# Designing an antibody Fv against a DUF2442 domain-containing protein from Bacillota

Target sequence: MAKISYVATCADPEGGTLGTLLDIHFHNGQVLLLSLKSKQDDPDFLRLYRNGKLSFPETDGEGIYWRDGPRLSLSEVMEMARET

Starting heavy (HC) and light (LC) chains, each numbered sequentially: VH: QVQLVQSGAEVKKPGSSVKVSCKASGGTFSNLGISWVRQAPGQGLEWMGWINAKYDVTNYAQKFQGRVIITADESSNTAYMELNSLKSEDTAVYYCAKYTIKIRILDLNSELEIKIIWGQGTMVTVSS VL: DIVLTQTPLSLPVSLGDQASISCRSSQSLLELGQSHNLHWYLQKPGQSPKLLIYKVSNRASGVPDRFSGSGSGTDFTLKISRVEAEDLGVYFCSQLLSNGIQTFGAGTKLELK

This is the structural model for those sequences.
Amino acid sequence: MAKISYVATCADPEGGTLGTLLDIHFHNGQVLLLSLKSKQDDPDFLRLYRNGKLSFPETDGEGIYWRDGPRLSLSEVMEMARET
Amino acid sequence: QVQLVQSGAEVKKPGSSVKVSCKASGGTFSNLGISWVRQAPGQGLEWMGWINAKYDVTNYAQKFQGRVIITADESSNTAYMELNSLKSEDTAVYYCAKYTIKIRILDLNSELEIKIIWGQGTMVTVSS
Amino acid sequence: DIVLTQTPLSLPVSLGDQASISCRSSQSLLELGQSHNLHWYLQKPGQSPKLLIYKVSNRASGVPDRFSGSGSGTDFTLKISRVEAEDLGVYFCSQLLSNGIQTFGAGTKLELK
Repeated sequence: MAKISYVATCADPEGGTLGTLLDIHFHNGQVLLLSLKSKQDDPDFLRLYRNGKLSFPETDGEGIYWRDGPRLSLSEVMEMARET
Repeated sequence: QVQLVQSGAEVKKPGSSVKVSCKASGGTFSNLGISWVRQAPGQGLEWMGWINAKYDVTNYAQKFQGRVIITADESSNTAYMELNSLKSEDTAVYYCAKYTIKIRILDLNSELEIKIIWGQGTMVTVSS
Repeated sequence: DIVLTQTPLSLPVSLGDQASISCRSSQSLLELGQSHNLHWYLQKPGQSPKLLIYKVSNRASGVPDRFSGSGSGTDFTLKISRVEAEDLGVYFCSQLLSNGIQTFGAGTKLELK
């Protein structure tokens, strides 16, 4: 399973779900722009969006997390990408 | 396709306020992020702020913080930008703008298409 | 706020020349947890700006391949391999962040000698 090298955010200025795309860079050079549409009603993600912290995801190589916030496992990321 | 239609030109005195409207058609306004950008005569583009109408979230450029108020009225599909304490330096064309994006994901690779839609602009002249 | 500095502010050319425009950011987007959301626009007289390049190096639909973008960190470049008359106008770099935050460079006027 490819490991995440780093994660950043990319603007979704359309104002769609949560206004933010995850820009996920894998060690194998692949780049995934992931919508947070499936999280648009999740209270933890809404809190991050409203307080401006959604733009600061972190990774341990096997998932994406926010300080004092939710976590997305790599399998959850893959599920979200397939649902797109 | 979404179209952005702005209110008409205004002439204002220093110290007064102006409120420019931006009506969206061809889509629901509650899902629209609307940016406000101005351009003084012969000058470059200056971002003023943005609103996400779905979540009622706003952000302002530091230069305008405290003088600008951006709001949206979902029932009328209209965003507003109000600029207070006007000065002659505020003479400019004021634009609302919206991005549209498409994302396609194929085998963990993404393709992104971005377009921008501008309102027609609203000239605001501030003079004594 | 992030400041984008464009150089040069005026770029006189002859048709067929290569042109190069620089945009420097006051902070690295990667250090701010943001991808390189640096875009390039062309504004012709009497028109609204048109998107040319998004996310540093991706050409927008309908943009000829003589336009290319590059850069990372704080330094970004737009190149035109062979300038044509339709390329004249003012070029802006712009940075787009999450939450709709955006900045513009001051512009570079590409004009005939």

All structures and binding outcomes here are computed predictions, not assay results.

## The CDR-H2 loop

Candidate 1 combines HC N52E and HC Y55E. HC N52 hydrogen-bonds to target G15 and Y49, while HC Y55 rests against target L18, L46 and Y49. True or false: these changes would boost affinity.

Prediction: False; affinity drops sharply, and no reliable pose emerges. Two long, charged side chains may suit this partly hydrophobic patch poorly.

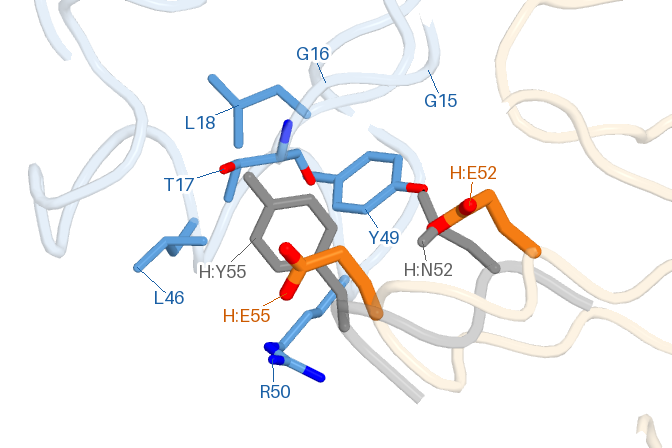
HC N52E and Y55E near target G15, L46 and Y49, with old side chains gray, new ones orange and target residues blue. The close-ups each come from a single predicted structure, whose polar contacts are dashed; the discussion ignores those that don't recur across predictions.

Candidate 2 pairs HC Y55H, at the same patch, with HC L112K in CDR-H3, where leucine touches target L33. Would this make the binder better?

Prediction: Probably not; it looks far worse. The pose is uncertain, so contacts cannot explain the loss or implicate either change.

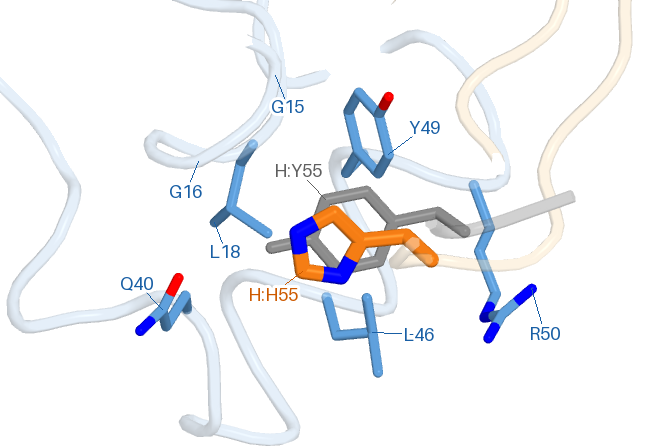
HC Y55H beside target L18, L46 and Y49.

## CDR-H3 and CDR-H1

Candidate 3 makes HC I101Y and HC D107N. The isoleucine lies against target D12 and L21, and the aspartate's backbone bonds to target Q30. Would this be a step backward?

Prediction: Yes, binding worsens greatly, with no dependable pose. Tyrosine may fit poorly in isoleucine's place, though it is not tested alone.

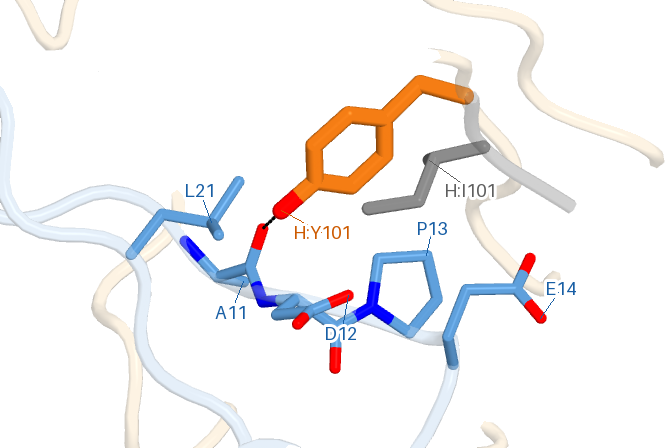
HC I101Y near target D12, E14 and L21.

Candidate 4 joins HC L32I, which has no steady target contact, to HC S110L. The serine pairs backbones with target V31 and hydrogen-bonds to target L33's backbone. True or false: affinity would rise.

Prediction: False; it falls steeply, and the pose is unresolved. Leucine lacks a hydroxyl, which this stretch of target backbone may need.

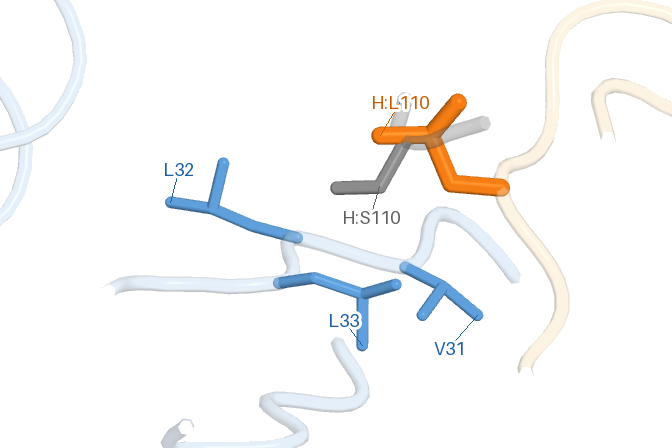
HC S110L alongside target V31, L32 and L33.

## Heavy- and light-chain contacts around the target's strands and loops

Candidate 5 tries HC Y55F, removing the hydroxyl from the ring beside target L46 and Y49, with LC S35T, where serine hydrogen-bonds to target T9 and D23. Would the binder improve?

Prediction: Probably not; it looks worse. No trustworthy pose shows why, but threonine's extra methyl could crowd those bonds, or the ring may need a polar group.

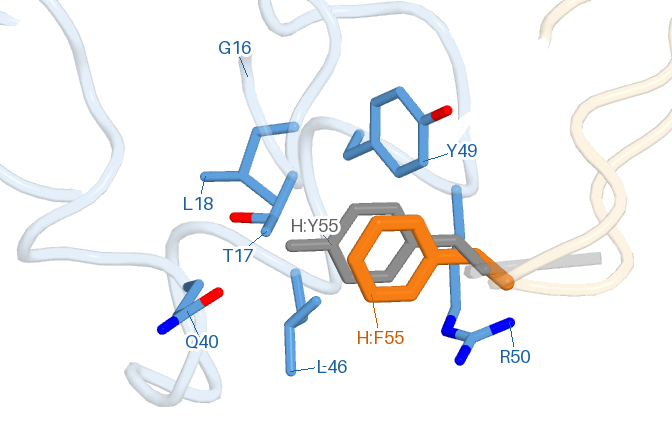
HC Y55F near target L18, L46 and Y49.

Candidate 6 introduces HC G33K and HC T100F. The glycine grazes target P13, E14 and G15, and the threonine grazes target E14. Would this set the binder back?

Prediction: Yes, by a long way, leaving the pose in doubt. Both replacements are larger and may block the target loop's close approach.

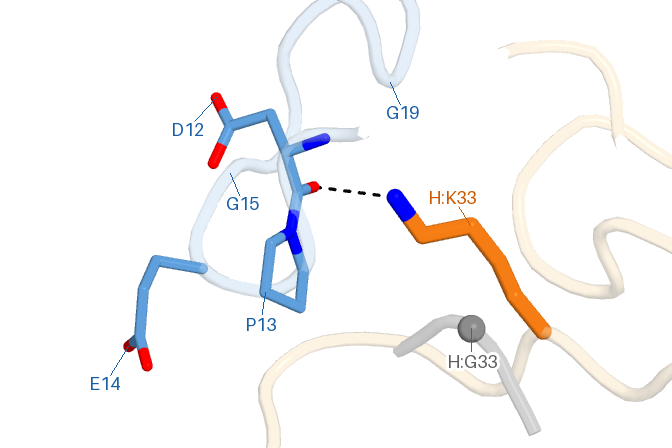
HC G33K beside target P13, E14 and G15.

Candidate 7 carries HC I103M and LC S98F, whose original residues touch target L21 and T20, respectively. True or false: these changes would strengthen binding.

Prediction: False; affinity goes down. With no settled pose, one can only suspect that the rigid phenyl ring or the flexible methionine fits badly.

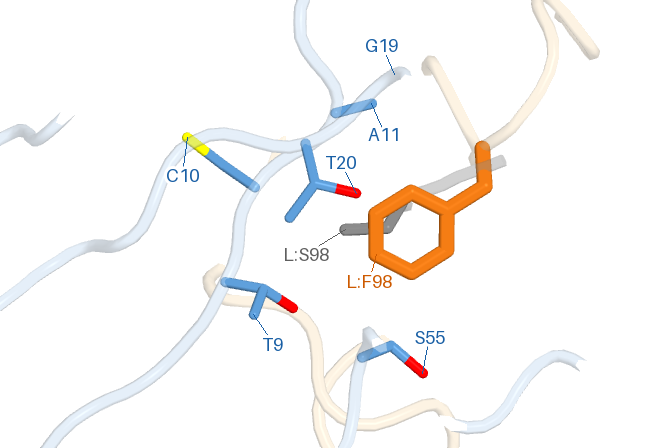
LC S98F near target T9, C10 and T20.

Candidate 8 makes LC K55T and LC S98G. The lysine forms a salt bridge with target D23, and the serine touches target T20. Would this make a better binder?

Prediction: Probably not; it looks much worse and yields no credible pose. Threonine cannot form a salt bridge and glycine has no side chain to pack, so either could contribute.

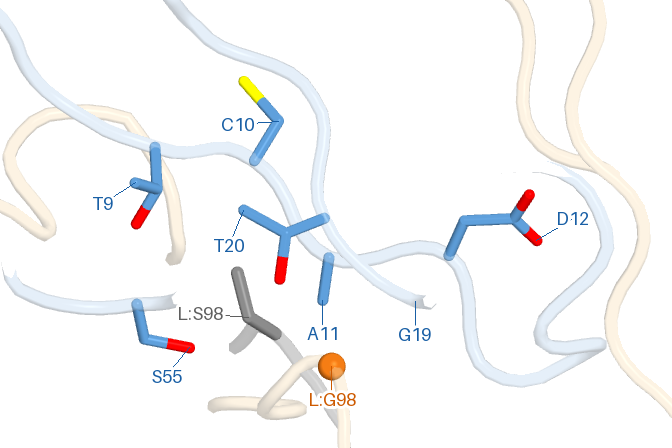
LC S98G near target T9, T20 and S55.

Candidate 9 combines HC Y55H, at the target's L18, L46 and Y49 patch, with LC G33N, where glycine pairs backbones with target T9. Would this be a step backward?

Prediction: No, a step forward, and it becomes the working design. HC H55 keeps target L46 and Y49, reaches Q40 and hydrogen-bonds to T17's backbone. LC N33 retains the T9 pairing and adds a bond to target S55's backbone. Extra polar contacts may explain the gain, but neither change is isolated, and the same histidine fares badly in candidate 2.

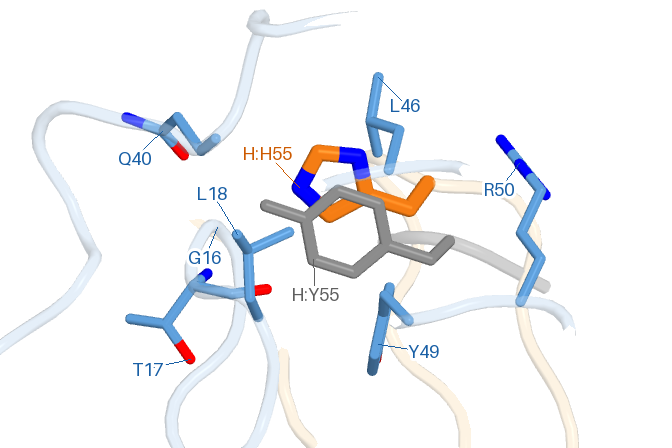
HC Y55H among target T17, Q40, L46 and Y49.

Candidate 10 adds HC G33R and HC I101T. The glycine skims target P13 to G15, while the isoleucine now lies against target D12, E14 and L21. True or false: affinity would go up.

Prediction: False; it drops sharply. The arginine bonds to the backbone of target D12 and P13, and the threonine to E14. However, position 101 loses target D12 and L21, and HC W50 and N52 each lose a bond to the target loop. As with lysine earlier, bulk at HC 33 may displace that loop.

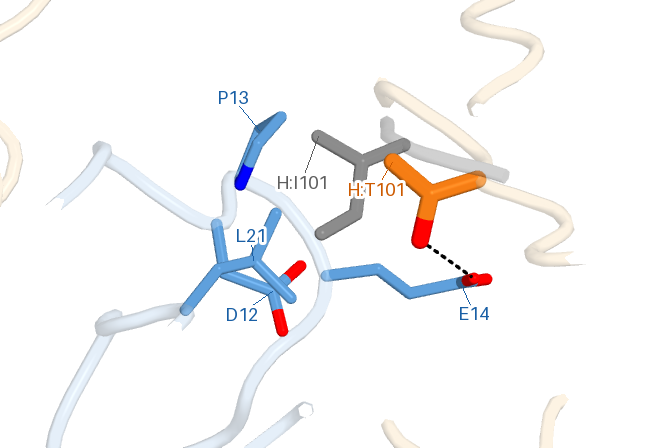
HC I101T near target D12, P13, E14 and L21.

Candidate 11 tries HC D107I and LC Q34G. The aspartate has no steady contact in the working design, and the glutamine only brushes target T9 and S55. Would the binder get better?

Prediction: Probably not; it looks worse. HC I107's backbone bonds to target Q30, while LC G34 makes no steady contact. CDR-H3 gains bonds to target V31, but HC N52 loses those to target G16 and T17, possibly a poor trade.

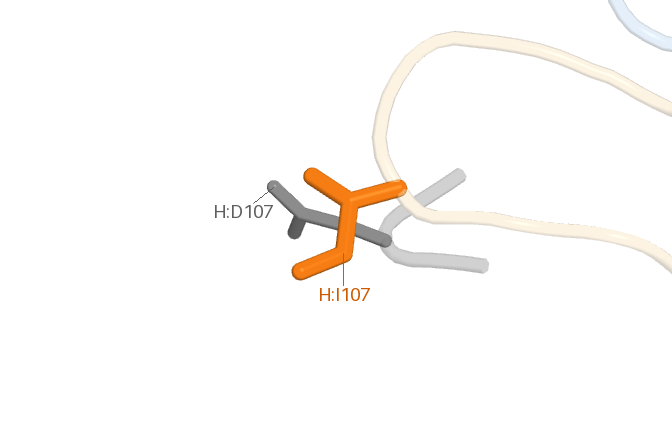
HC D107I, with no target residue close enough to be drawn.

Candidate 12 brings together HC N52D and HC L112K. The asparagine hydrogen-bonds to target G16, T17 and Y49, and the leucine touches target L21 and L33. Would this be a setback?

Prediction: No, a large step forward, giving a new working design. HC D52 keeps the bonds to target G16 and Y49 and nestles against G15. HC K112 lies along target C10 and L21 and bonds to A11's backbone, while HC G33 now pairs with target E14's backbone.

Aspartate preserves asparagine's length, unlike the earlier glutamate, and lysine offers both a greasy stem and a polar tip. Either may help. HC H55 and K112, unsuccessful together in candidate 2, now coexist, suggesting that their surroundings matter.

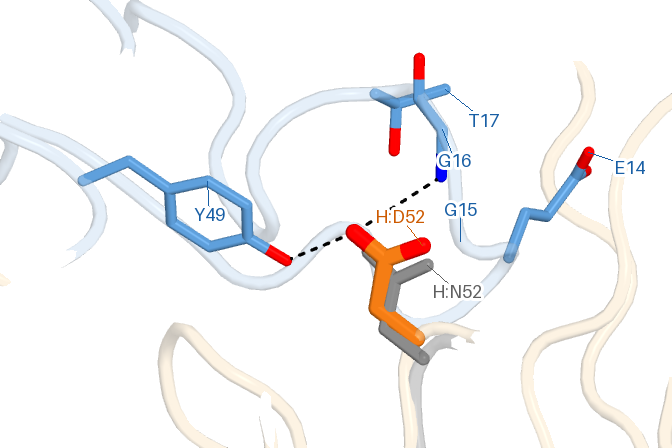
HC N52D beside target G15, G16 and Y49.

Candidate 13 makes HC S30G, which has no steady target contact, and HC Y99W, whose tyrosine rests on target P13. True or false: these changes would raise affinity.

Prediction: False; affinity declines. The tryptophan still rests on target P13 and the glycine stays out of steady contact, so the contacts do not explain the decline.

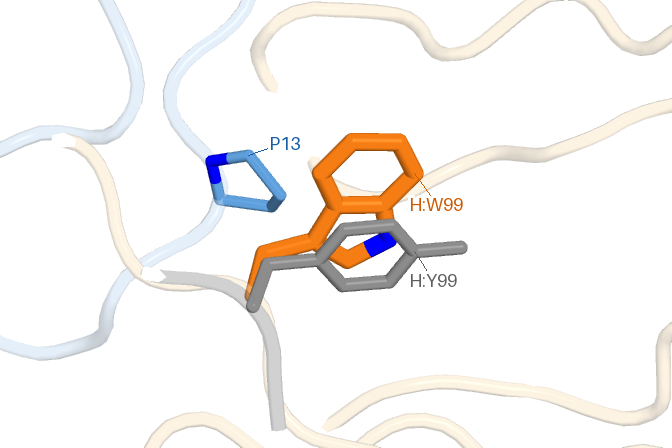
HC Y99W beside target P13.

## CDR-L1, CDR-L3 and the neighbouring CDR-H3

Candidate 14 pairs LC N37D with LC S98L. The asparagine grazes target C10 and A11, and the serine hydrogen-bonds to target T20 and S55. Would this improve the binder?

Prediction: Probably, yes, and it becomes the working design. LC D37 only brushes target A11, whereas LC L98 fits against target T9, C10, T20 and S55. Leucine may fill a space too roomy for glycine and too tight for phenylalanine, although each comes with a second change.

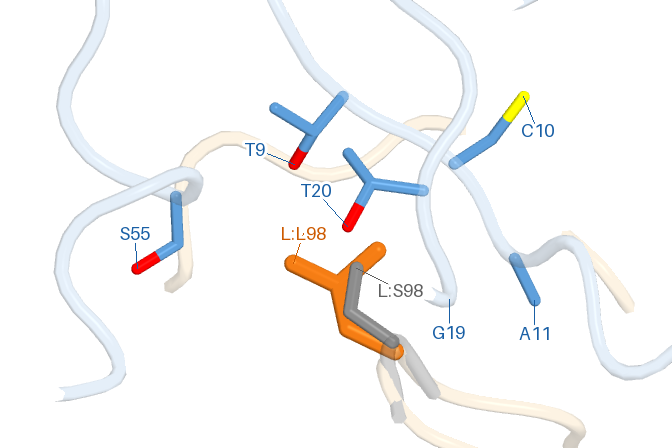
LC S98L among target T9, C10, T20 and S55.

Candidate 15 combines HC S110L and LC N33E. The serine bonds to the backbone of target V31 and L33, while the asparagine engages target V7, A8 and T9. Would this be a step backward?

Prediction: Yes, binding worsens. HC L110 retains only its packing against target L32, and LC E33 only its backbone pairing with target T9. The lost hydrogen bonds are a likely cause, consistent with the earlier HC S110L candidate.

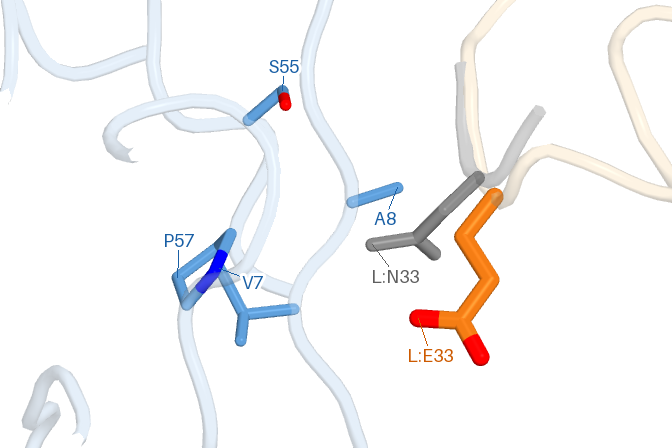
LC N33E near target V7, A8 and S55.

## The whole interface

The best design overall is candidate 14, carrying HC N52D, Y55H and L112K with LC G33N, N37D and S98L. It is predicted to bind far better than the starting design, with a confidently modelled interface.

Its sequence is: VH: QVQLVQSGAEVKKPGSSVKVSCKASGGTFSNLGISWVRQAPGQGLEWMGWIDAKHDVTNYAQKFQGRVIITADESSNTAYMELNSLKSEDTAVYYCAKYTIKIRILDLNSEKEIKIIWGQGTMVTVSS VL: DIVLTQTPLSLPVSLGDQASISCRSSQSLLELNQSHDLHWYLQKPGQSPKLLIYKVSNRASGVPDRFSGSGSGTDFTLKISRVEAEDLGVYFCSQLLLNGIQTFGAGTKLELK

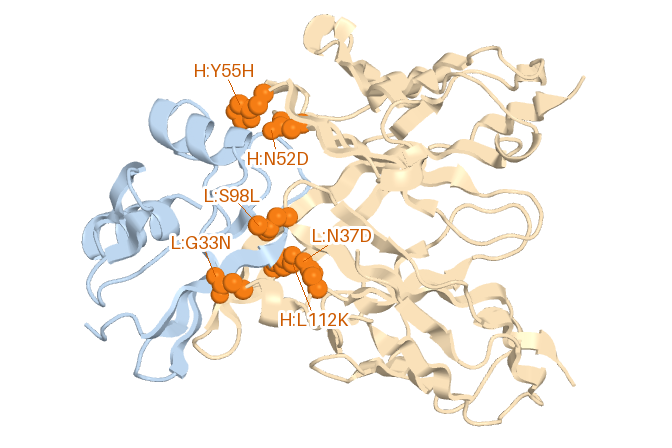
The final complex, with the target pale blue, the binder pale orange and side chains that differ from the start shown as orange spheres.

The predictions favor a binder that hydrogen-bonds to the target's backbone and packs closely around those bonds. For the target loop from P13 to G16, that means glycine at HC 33, a short aspartate at HC 52, and tyrosine at HC 99 and isoleucine at HC 101 against the proline. Histidine at HC 55 supplies a polar ring beside target Q40, L46 and Y49.

Along the target's strands, they favor small polar residues: asparagine at LC 33 and serine at LC 35 near T9, and serine at HC 110 near V31 and L33. Leucine at LC 98 covers target T20, while lysine at HC 112 reaches A11's backbone.

They disfavor long side chains at HC 33, leucine at HC 110, glutamates at HC 52 and 55 together, and glycine or phenylalanine at LC 98. Because every change comes in a pair, these preferences remain inferences that depend on the rest of the binder.